Side-chain changes in a minibinder against a Fusobacterium DUF4402 protein

The starting design was a 67-residue minibinder that laid three strands and a loop against its target, a DUF4402 domain-containing protein from Fusobacterium. All structures and binding effects described here came from computation, and none was measured.

Target sequence: MKKILKICSLLFTISTLSLALESYVSTTDEEVEARLKISATVVEDVSVETQSVEFGSVVSGVERSNPKVDGKINITGEIGRGVTIAINHNGNRIDMADNSKQVELKNSKDEKLEGISYYPEFSSGIEKKKITGNKFILNGRTATMNVGGKLVVPKTINTGNYTTNMAIRVYYN

Starting binder: SKEPIRILLSFRRVNDKNTTDAEIVEVDGETPDDEIAALAAAYGKENLEKVKAKHGGDWVFDAYFLE

A model of the two together, with the target as the first chain:
């Protein structure tokens, strides 16, 4: 019979389930003792992967309502945790709800040249239901956002490759 | 009157992180945050079955976004 195991388990009060470690014990009438709990919770890292937004070849003066290939933002983290996503361009926050603010693509050979206007839009699903908030909760290990939106090419613009980057930061709430 | 809180439920096909579906549900605009989490979990489970029925195959309830 394992009665000694139960007694040893009680004496081993530092077990992972030992709520009794938080109990207060006074050892004398003139002495007061209290315990200060110190704790930390180690969580999984949050991470982000991206796939580029591609408009392909365009001519001057054209407007594209959607990319040729939509971008992707894949966020991996701990199930059940809330996550904040912050998207910036040239130090300015992109408001995911406001599609009226341009993101300028620059000529890769000369950034002084006039750029191309891009208006990002964030969505989920086949019907591209718009995502307007920057907070979400993971229910699986990975959440995916679709990045699309509109491109407006000036009528007079130099030929060449036009690019930019958006900075994506993610962190637990 | 306060506008309803919109919750975007995001679903993903198993083993294909880029194949997704989404459903929007609304809750009362004054719903507390802890109740929103419980409602989103319940709606996620319910709508996951609709997504499976609509497309076939294996799907997961991936995340929810607060609008």
């Amino acid at each position: 019979m394992k009665k000694i195991l139960k007694i040893c388990s009680l004496l081993f009060t530092i077990s992972t389930l030992s709520l009794a470690l938080e109990s207060y014990v006074s050892t004398t009438d003139e002495e007061v003792e209290a315990r200060l709990k110190i704790s930390a919770t180690v969580v999984e890292d949050v991470s982000v992967e991206t796939q580029s937004v591609e408009f392909g070849s365009v001519v001057s003066g054209v407007e594209r309502s959607n990319p040729k290939v939509d971008g992707k933002i894949n966020i991996t983290g701990e199930i059940g945790r809330g996550v904040t996503i912050a998207i910036n361009h040239n130090g300015n926050r992109i408001d995911m709800a406001d599609n009226s603010k341009q993101v300028e693509l620059k000529n890769s050979k000369d950034e002084k040249l006039e750029g191309i206007s891009y208006y990002p839009e964030f969505s989920s699903g086949i019907e591209k239901k718009k995502i307007t908030g920057n907070k979400f909760i993971l229910n699986g290990r990975t959440a995916t956002m679709n990045v699309g939106g509109k491109l407006v090419v000036p009528k007079t613009i130099n030929t060449g490759n036009y690019t930019t980057n958006m900075a994506i930061r993610v962190y637990y709430n | 009157s306060k506008e309803p809180i919109r919750i975007l439920l995001s679903f993903r096909r198993v083993n294909d992180k880029n194949t997704t579906d989404a459903e929007i549900v609304e809750v009362d605009g004054e719903t507390p945050d802890d109740e929103i989490a419980a409602l989103a979990a319940a709606y996620g489970k319910e709508n996951l079955e609709k997504v499976k029925a609509k497309h076939g195959g294996d799907w997961v309830f991936d995340a929810y976004f607060l609008e």

The binder's third strand paired with the target through the main chain, with D62 hydrogen-bonded to target N139 and G140, Y64 to I137, and L66 to K135. Along that strand, F61 leaned on target N139, and F65 nestled among target I131, F136 and M145. The first two strands met a target loop, where binder S10 bonded to S124, binder T20 bonded to G125 and I126, and binder L8, A22, E23 and I24 gathered around K129. From the binder's own loop, K17 formed a salt bridge with target E49, and N18 rested against target K72.

Candidate 1. Changing R to Q at position 12 was predicted to make the binder far more potent at binding than the starting design. The arginine, on the first strand, had only grazed target T142 and T144. Glutamine hydrogen-bonded to the T142 backbone, and binder K17 also came to lie against T142. A shorter, neutral amide probably suited this backbone group better than a long, charged side chain did. This design became the template, the best so far and the basis for further changes.

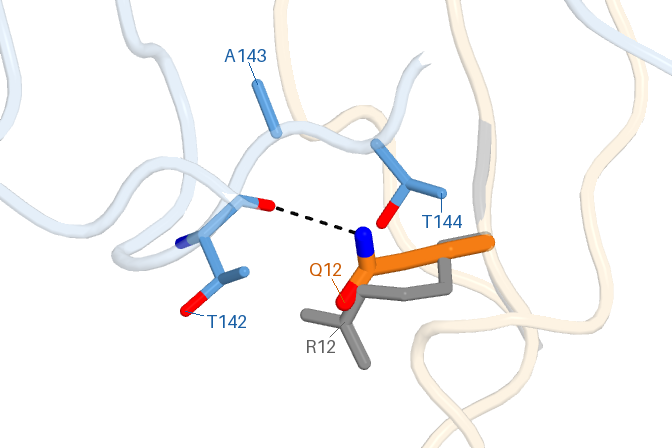
R to Q at position 12, with the old side chain gray, the new one orange, and target T142, A143 and T144 blue. These views use one predicted model apiece and draw its polar contacts as dashes; some don't hold up in repeat predictions, and the text doesn't count them.

Candidate 2. D to E at position 62 was a large computed loss for binding. The aspartate had bonded through its main chain to target N139 and G140, whereas the glutamate variant could not be placed reliably on the target. Since the charge was unchanged, the extra methylene may have disturbed the local geometry. The template kept D62.

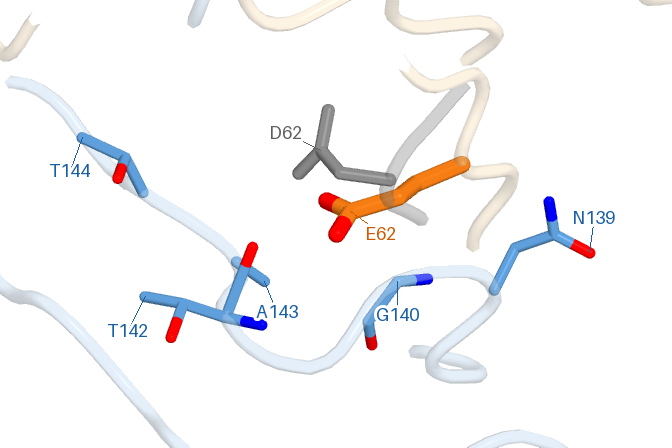
D to E at position 62, superimposed on the earlier complex, near target N139, G140 and T142.

Candidate 3. With F to Y at position 61, the binder was modelled as holding the target far more loosely than the template did. F61 had lain against target N139 and bonded to it through the binder's backbone. Tyrosine adds only a hydroxyl, yet no trustworthy complex emerged. The old contacts did not explain so large an effect, and F61 stayed.

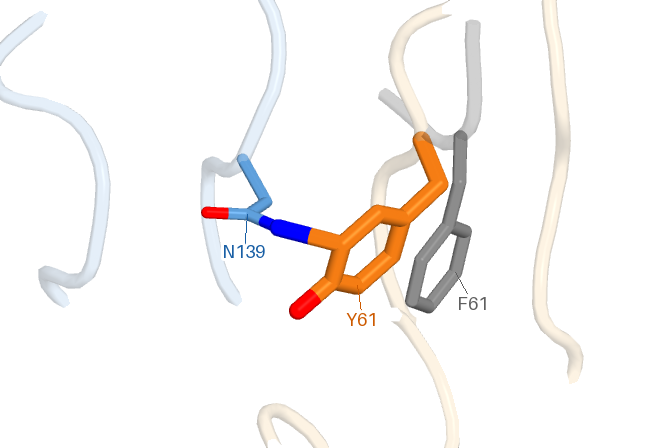
F to Y at position 61, beside target N139.

Candidate 4. There was reason to expect much weaker binding from D to S at position 62. Serine could in principle make the same main-chain bonds to target N139 and G140, but the variant's placement was uncertain. The aspartate side chain may therefore have helped set the shape of this stretch of strand, and it was retained.

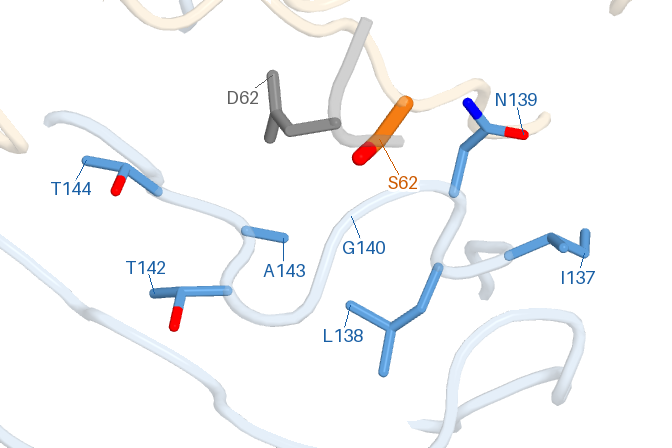
D to S at position 62, overlaid on the earlier complex, with target I137, N139, G140 and T142.

Candidate 5. F to W at position 61 appeared, by prediction, to leave the binder far less potent than the template. The phenyl ring had fitted against target N139, and with the larger indole no dependable arrangement was found. Together with the tyrosine result, this suggested a need for phenylalanine's particular shape, which aromatic character alone could not meet. The change was dropped.

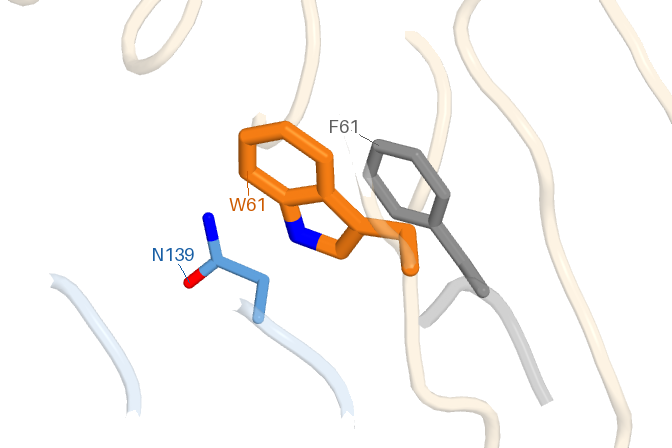
F to W at position 61, next to target N139.

Candidate 6. E to D at position 67 came out as a large loss for predicted binding. This last residue of the binder had merely brushed target K130, T132 and G133, yet shortening it left the complex poorly defined. Such faint contacts offered no clear explanation. E67 remained.

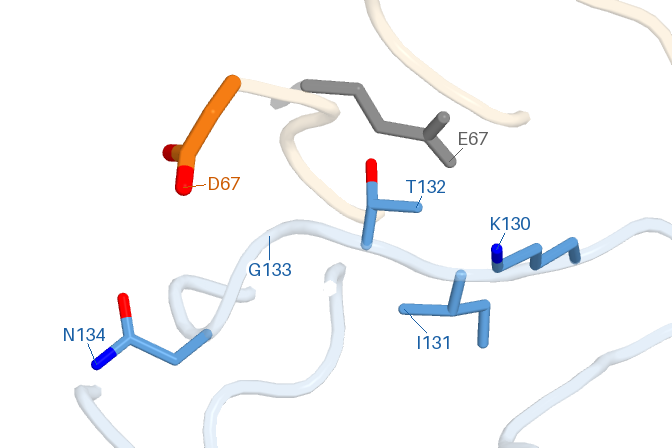
E to D at position 67, near target K130, T132 and G133.

Candidate 7. With A to S at position 22 and Y to F at position 64, the binder was predicted to grip the target more tightly than the template. On the second strand, A22 had touched target S124 and K129. Serine kept the S124 contact and the backbone bond to K129, no longer pressed against that lysine, and added a hydrogen bond to the S124 backbone. F64 met target I137 just as tyrosine had. Elsewhere, binder L8 gained contact with target S124 and I131, while binder K17 left T142 and binder E23 lost its salt bridge to K129. A small hydroxyl reaching the target's backbone was a plausible source of the gain, but neither change was tried alone. Both entered the template.

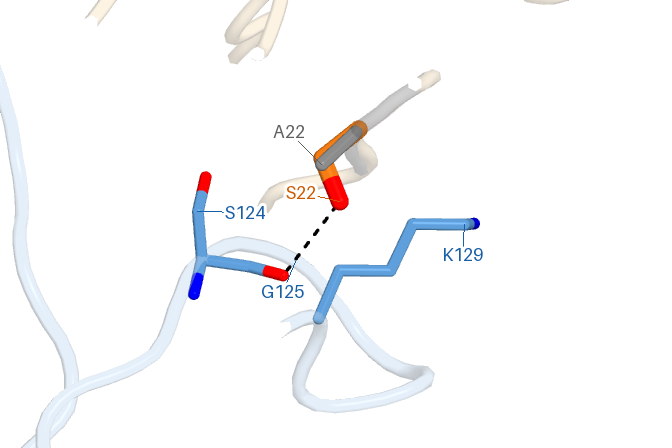
A to S at position 22, with target S124, G125 and K129.

Candidate 8. K to R at position 54, together with F to R at position 65, was expected to weaken binding greatly. K54, on the helix, had scarcely reached target E127, while F65 had occupied the hydrophobic patch of target I131, F136 and M145. The variant had no convincing placement. Putting a charge into that patch seemed the likelier cause, although the effects could not be separated. Neither change was kept.

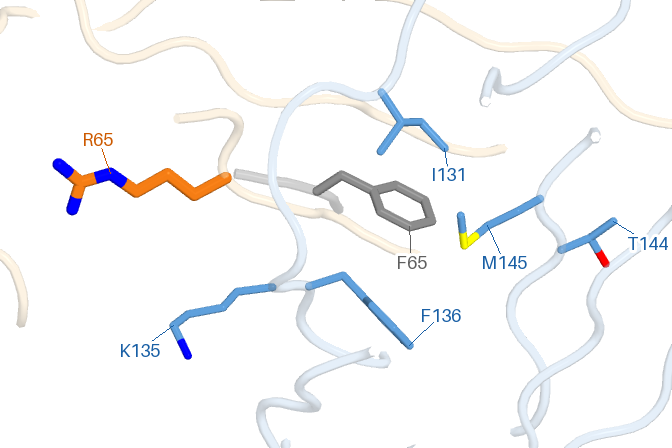
F to R at position 65, superimposed on the earlier complex, among target I131, F136 and M145.

Candidate 9. D to Y at position 62 and F to Y at position 64 rendered the modelled binder far less potent than the template. These residues had paired with the backbone of target N139, G140 and I137, and afterwards no reliable complex was obtained. Earlier templates had accommodated Y64, so suspicion fell mainly on the loss of aspartate for a bulky ring at 62. The template stood.

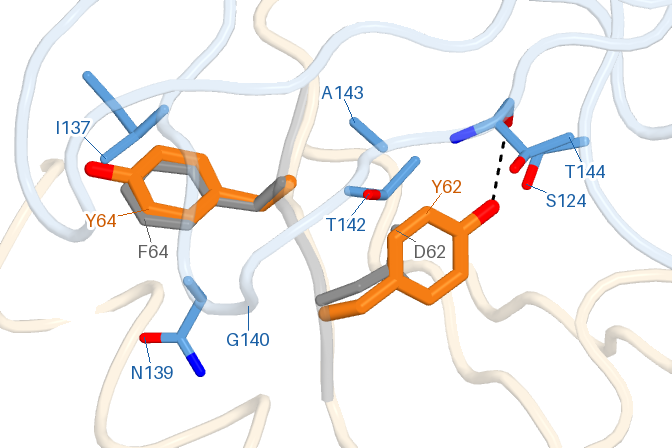
D to Y at position 62 and F to Y at position 64, with target I137, N139 and G140.

Candidate 10. D to S at position 62, now made on the updated template, was again a large predicted loss for binding. This time the contacts could be read. The main-chain bonds to target N139 and G140 were gone, serine only skimmed target I137, N139 and A143, and binder L8 had parted from target S124. That supported the idea that aspartate's side chain helps hold its backbone in position for pairing. D62 was kept.

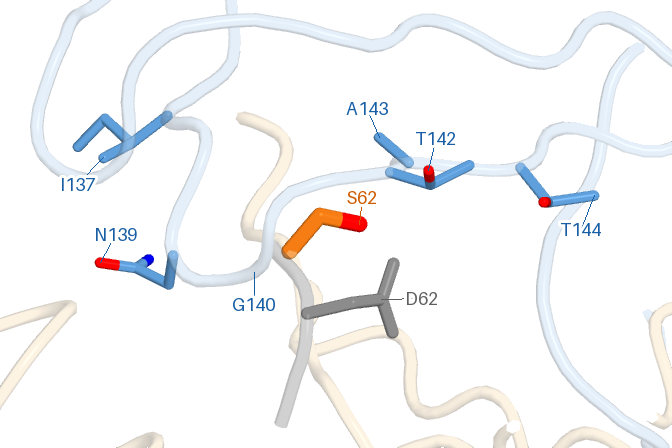
D to S at position 62, near target I137, N139, G140 and A143.

Candidate 11. For T to S at position 20, the computed hold on the target was far looser than the template's. In the template, this second-strand threonine had paired with the backbone of target I126 and rested against T144. The serine variant could not be positioned with confidence. Threonine's extra methyl both offers nonpolar surface and favors an extended strand, and either might have mattered. T20 stayed.

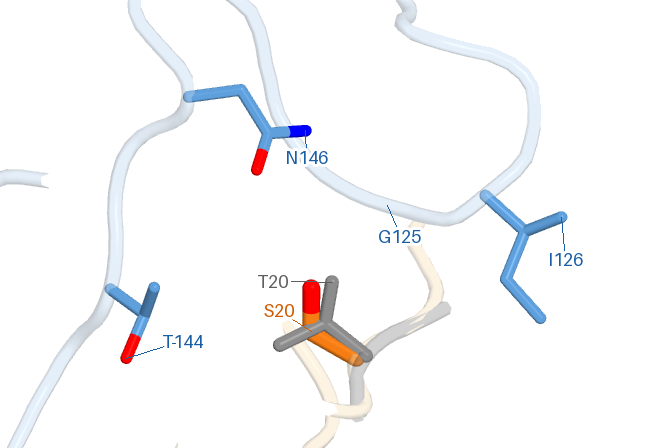
T to S at position 20, with target G125, I126 and T144.

Candidate 12. F to Y at position 65 with E to N at position 67 gave reason to expect much weaker binding. Residue 65 left target I131, F136 and M145, instead making main-chain bonds to target G133 and K135 and lying against K135 and I137. N67, like the glutamate, hardly met target T132 and G133, and binder L8 lost contact with target S124. The strand seemed to have shifted, with the new bonds failing to compensate for the vacated hydrophobic patch. Both changes were discarded.

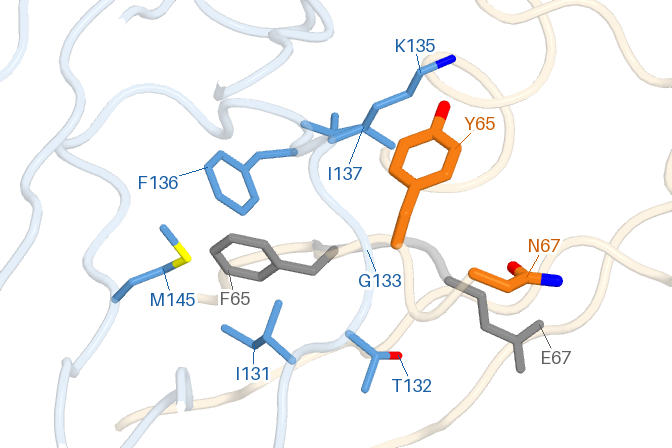
F to Y at position 65 and E to N at position 67, with target I131, G133, K135, F136, I137 and M145.

Candidate 13. F to Y at position 65 and L to Q at position 66 were predicted to make the binder less potent than the template. Here tyrosine stayed against target I131, F136 and M145, so the patch could evidently accommodate it. Q66, however, lost leucine's main-chain bond to target K135 and made only glancing contact. A frayed strand end, a hydroxyl in nonpolar surroundings, or both could have been responsible. The template was unchanged.

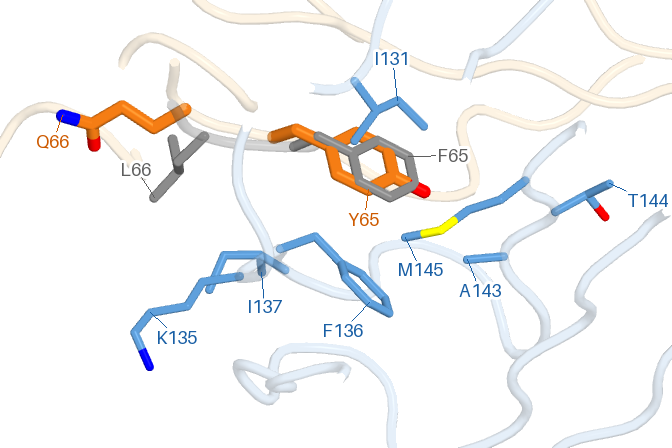
F to Y at position 65 and L to Q at position 66, with target I131, K135, F136 and M145.

Candidate 14. I to N at position 24 with F to Y at position 64 was a gain for modelled binding. I24, on the second strand, had pressed against target K129, whereas asparagine hardly reached it. Binder E23 regained its salt bridge to K129, and binder L8 lost contact with target S124. Y64 kept the same backbone bond and side-chain contact with target I137. A polar neighbor may have freed the lysine to pair with E23, though the two changes were not separated. Both were carried forward.

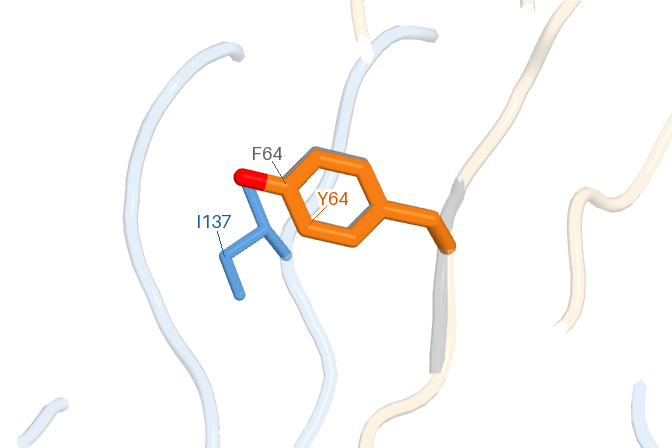
F to Y at position 64, against target I137.

Candidate 15. With K to E at position 17 and F to M at position 61, predicted binding was far looser than the template's. K17 had formed a salt bridge to target E49, lain against N74 and bonded through its backbone to T144, while F61 had met target N139. No credible complex resulted. Glutamate would be expected to repel E49, and methionine lacks the phenyl ring's shape, so either could have done the damage. Neither was adopted.

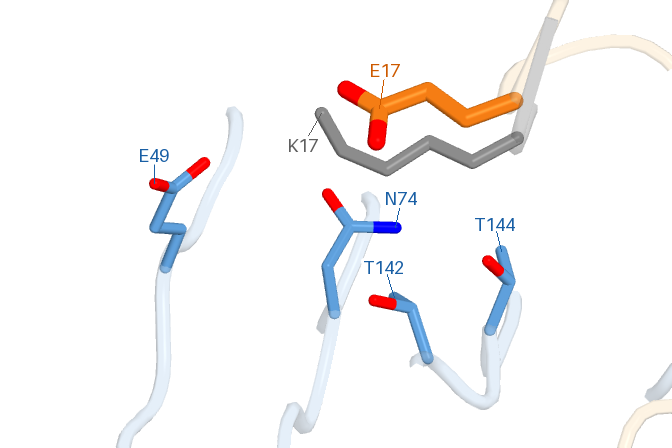
K to E at position 17, overlaid on the earlier complex, with target E49, N74 and T144.

Candidate 16. D to G at position 21 and E to N at position 23 were expected to make binding much weaker. D21 had only skirted target S124, G125 and I126, but E23 had supplied the salt bridge to target K129. The variant's position on the target was unresolved. Glycine may have loosened the second strand, while asparagine removed the charge facing the lysine. The template kept both acids.

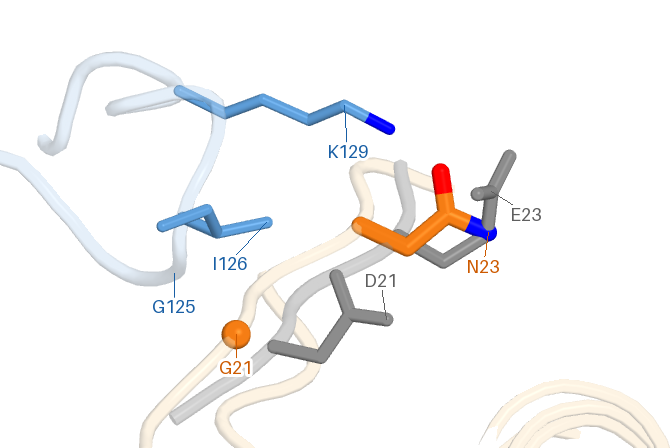
D to G at position 21 and E to N at position 23, superimposed on the earlier complex, with target G125, I126 and K129.

Candidate 17. D to K at position 62 was computed to leave the binder far less potent than the template. Where aspartate had paired with target N139 and G140, the long, positive lysine gave no dependable structure for the complex. Because glutamate and serine had also fared badly, the site probably depended on aspartate's short reach and carboxylate together. The change was not kept.

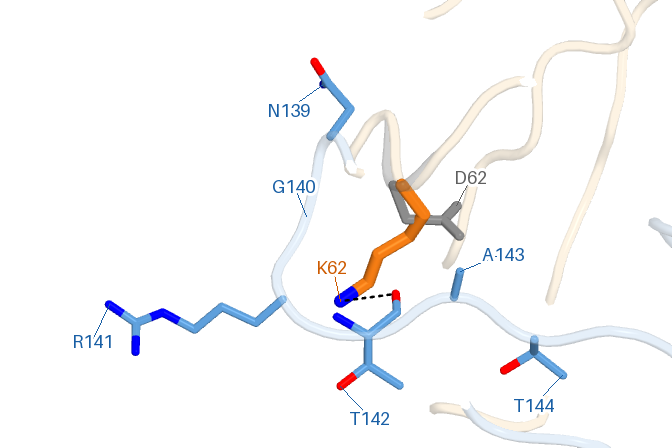
D to K at position 62, near target N139, G140, R141 and T142.

The best design overall was candidate 14, with far better predicted binding than the start and a confidently modelled interface. Its net changes were R to Q at position 12, A to S at position 22 and I to N at position 24, since position 64 had returned to tyrosine.

Final binder: SKEPIRILLSFQRVNDKNTTDSENVEVDGETPDDEIAALAAAYGKENLEKVKAKHGGDWVFDAYFLE

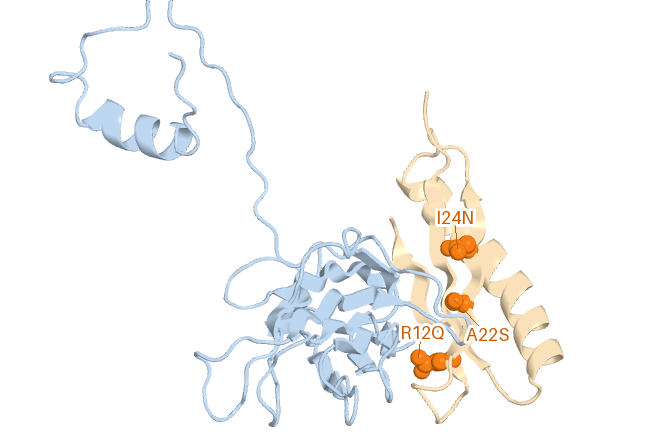
The whole final complex, with the target pale blue, the binder pale orange, and side chains that differ from the start as orange spheres.

Against this target, the predictions favored a binder strand paired with the stretch from target K135 to G140, and they were sensitive to side chains even where the bonds ran through the backbone. They preferred phenylalanine at binder position 61, aspartate at 62, and phenylalanine at 65 facing target I131, F136 and M145, followed by leucine at 66. The evidence for the last two came only from paired changes. Position 64 accepted either tyrosine or phenylalanine against target I137.

Elsewhere, the predictions favored neutral polar side chains able to reach the target's backbone, most clearly binder Q12 at T142 and, less certainly, S22 at S124. The best design also kept threonine at 20, a positive K17 opposite target E49, and a negative E23 opposite target K129, with polar N24 beside it. The results argued against replacing binder F61 or D62, or shortening T20 or E67, however conservative the change looked. With less certainty, they also argued against a charge at 65, glycine in the second strand, and giving up the charged residues behind the salt bridges.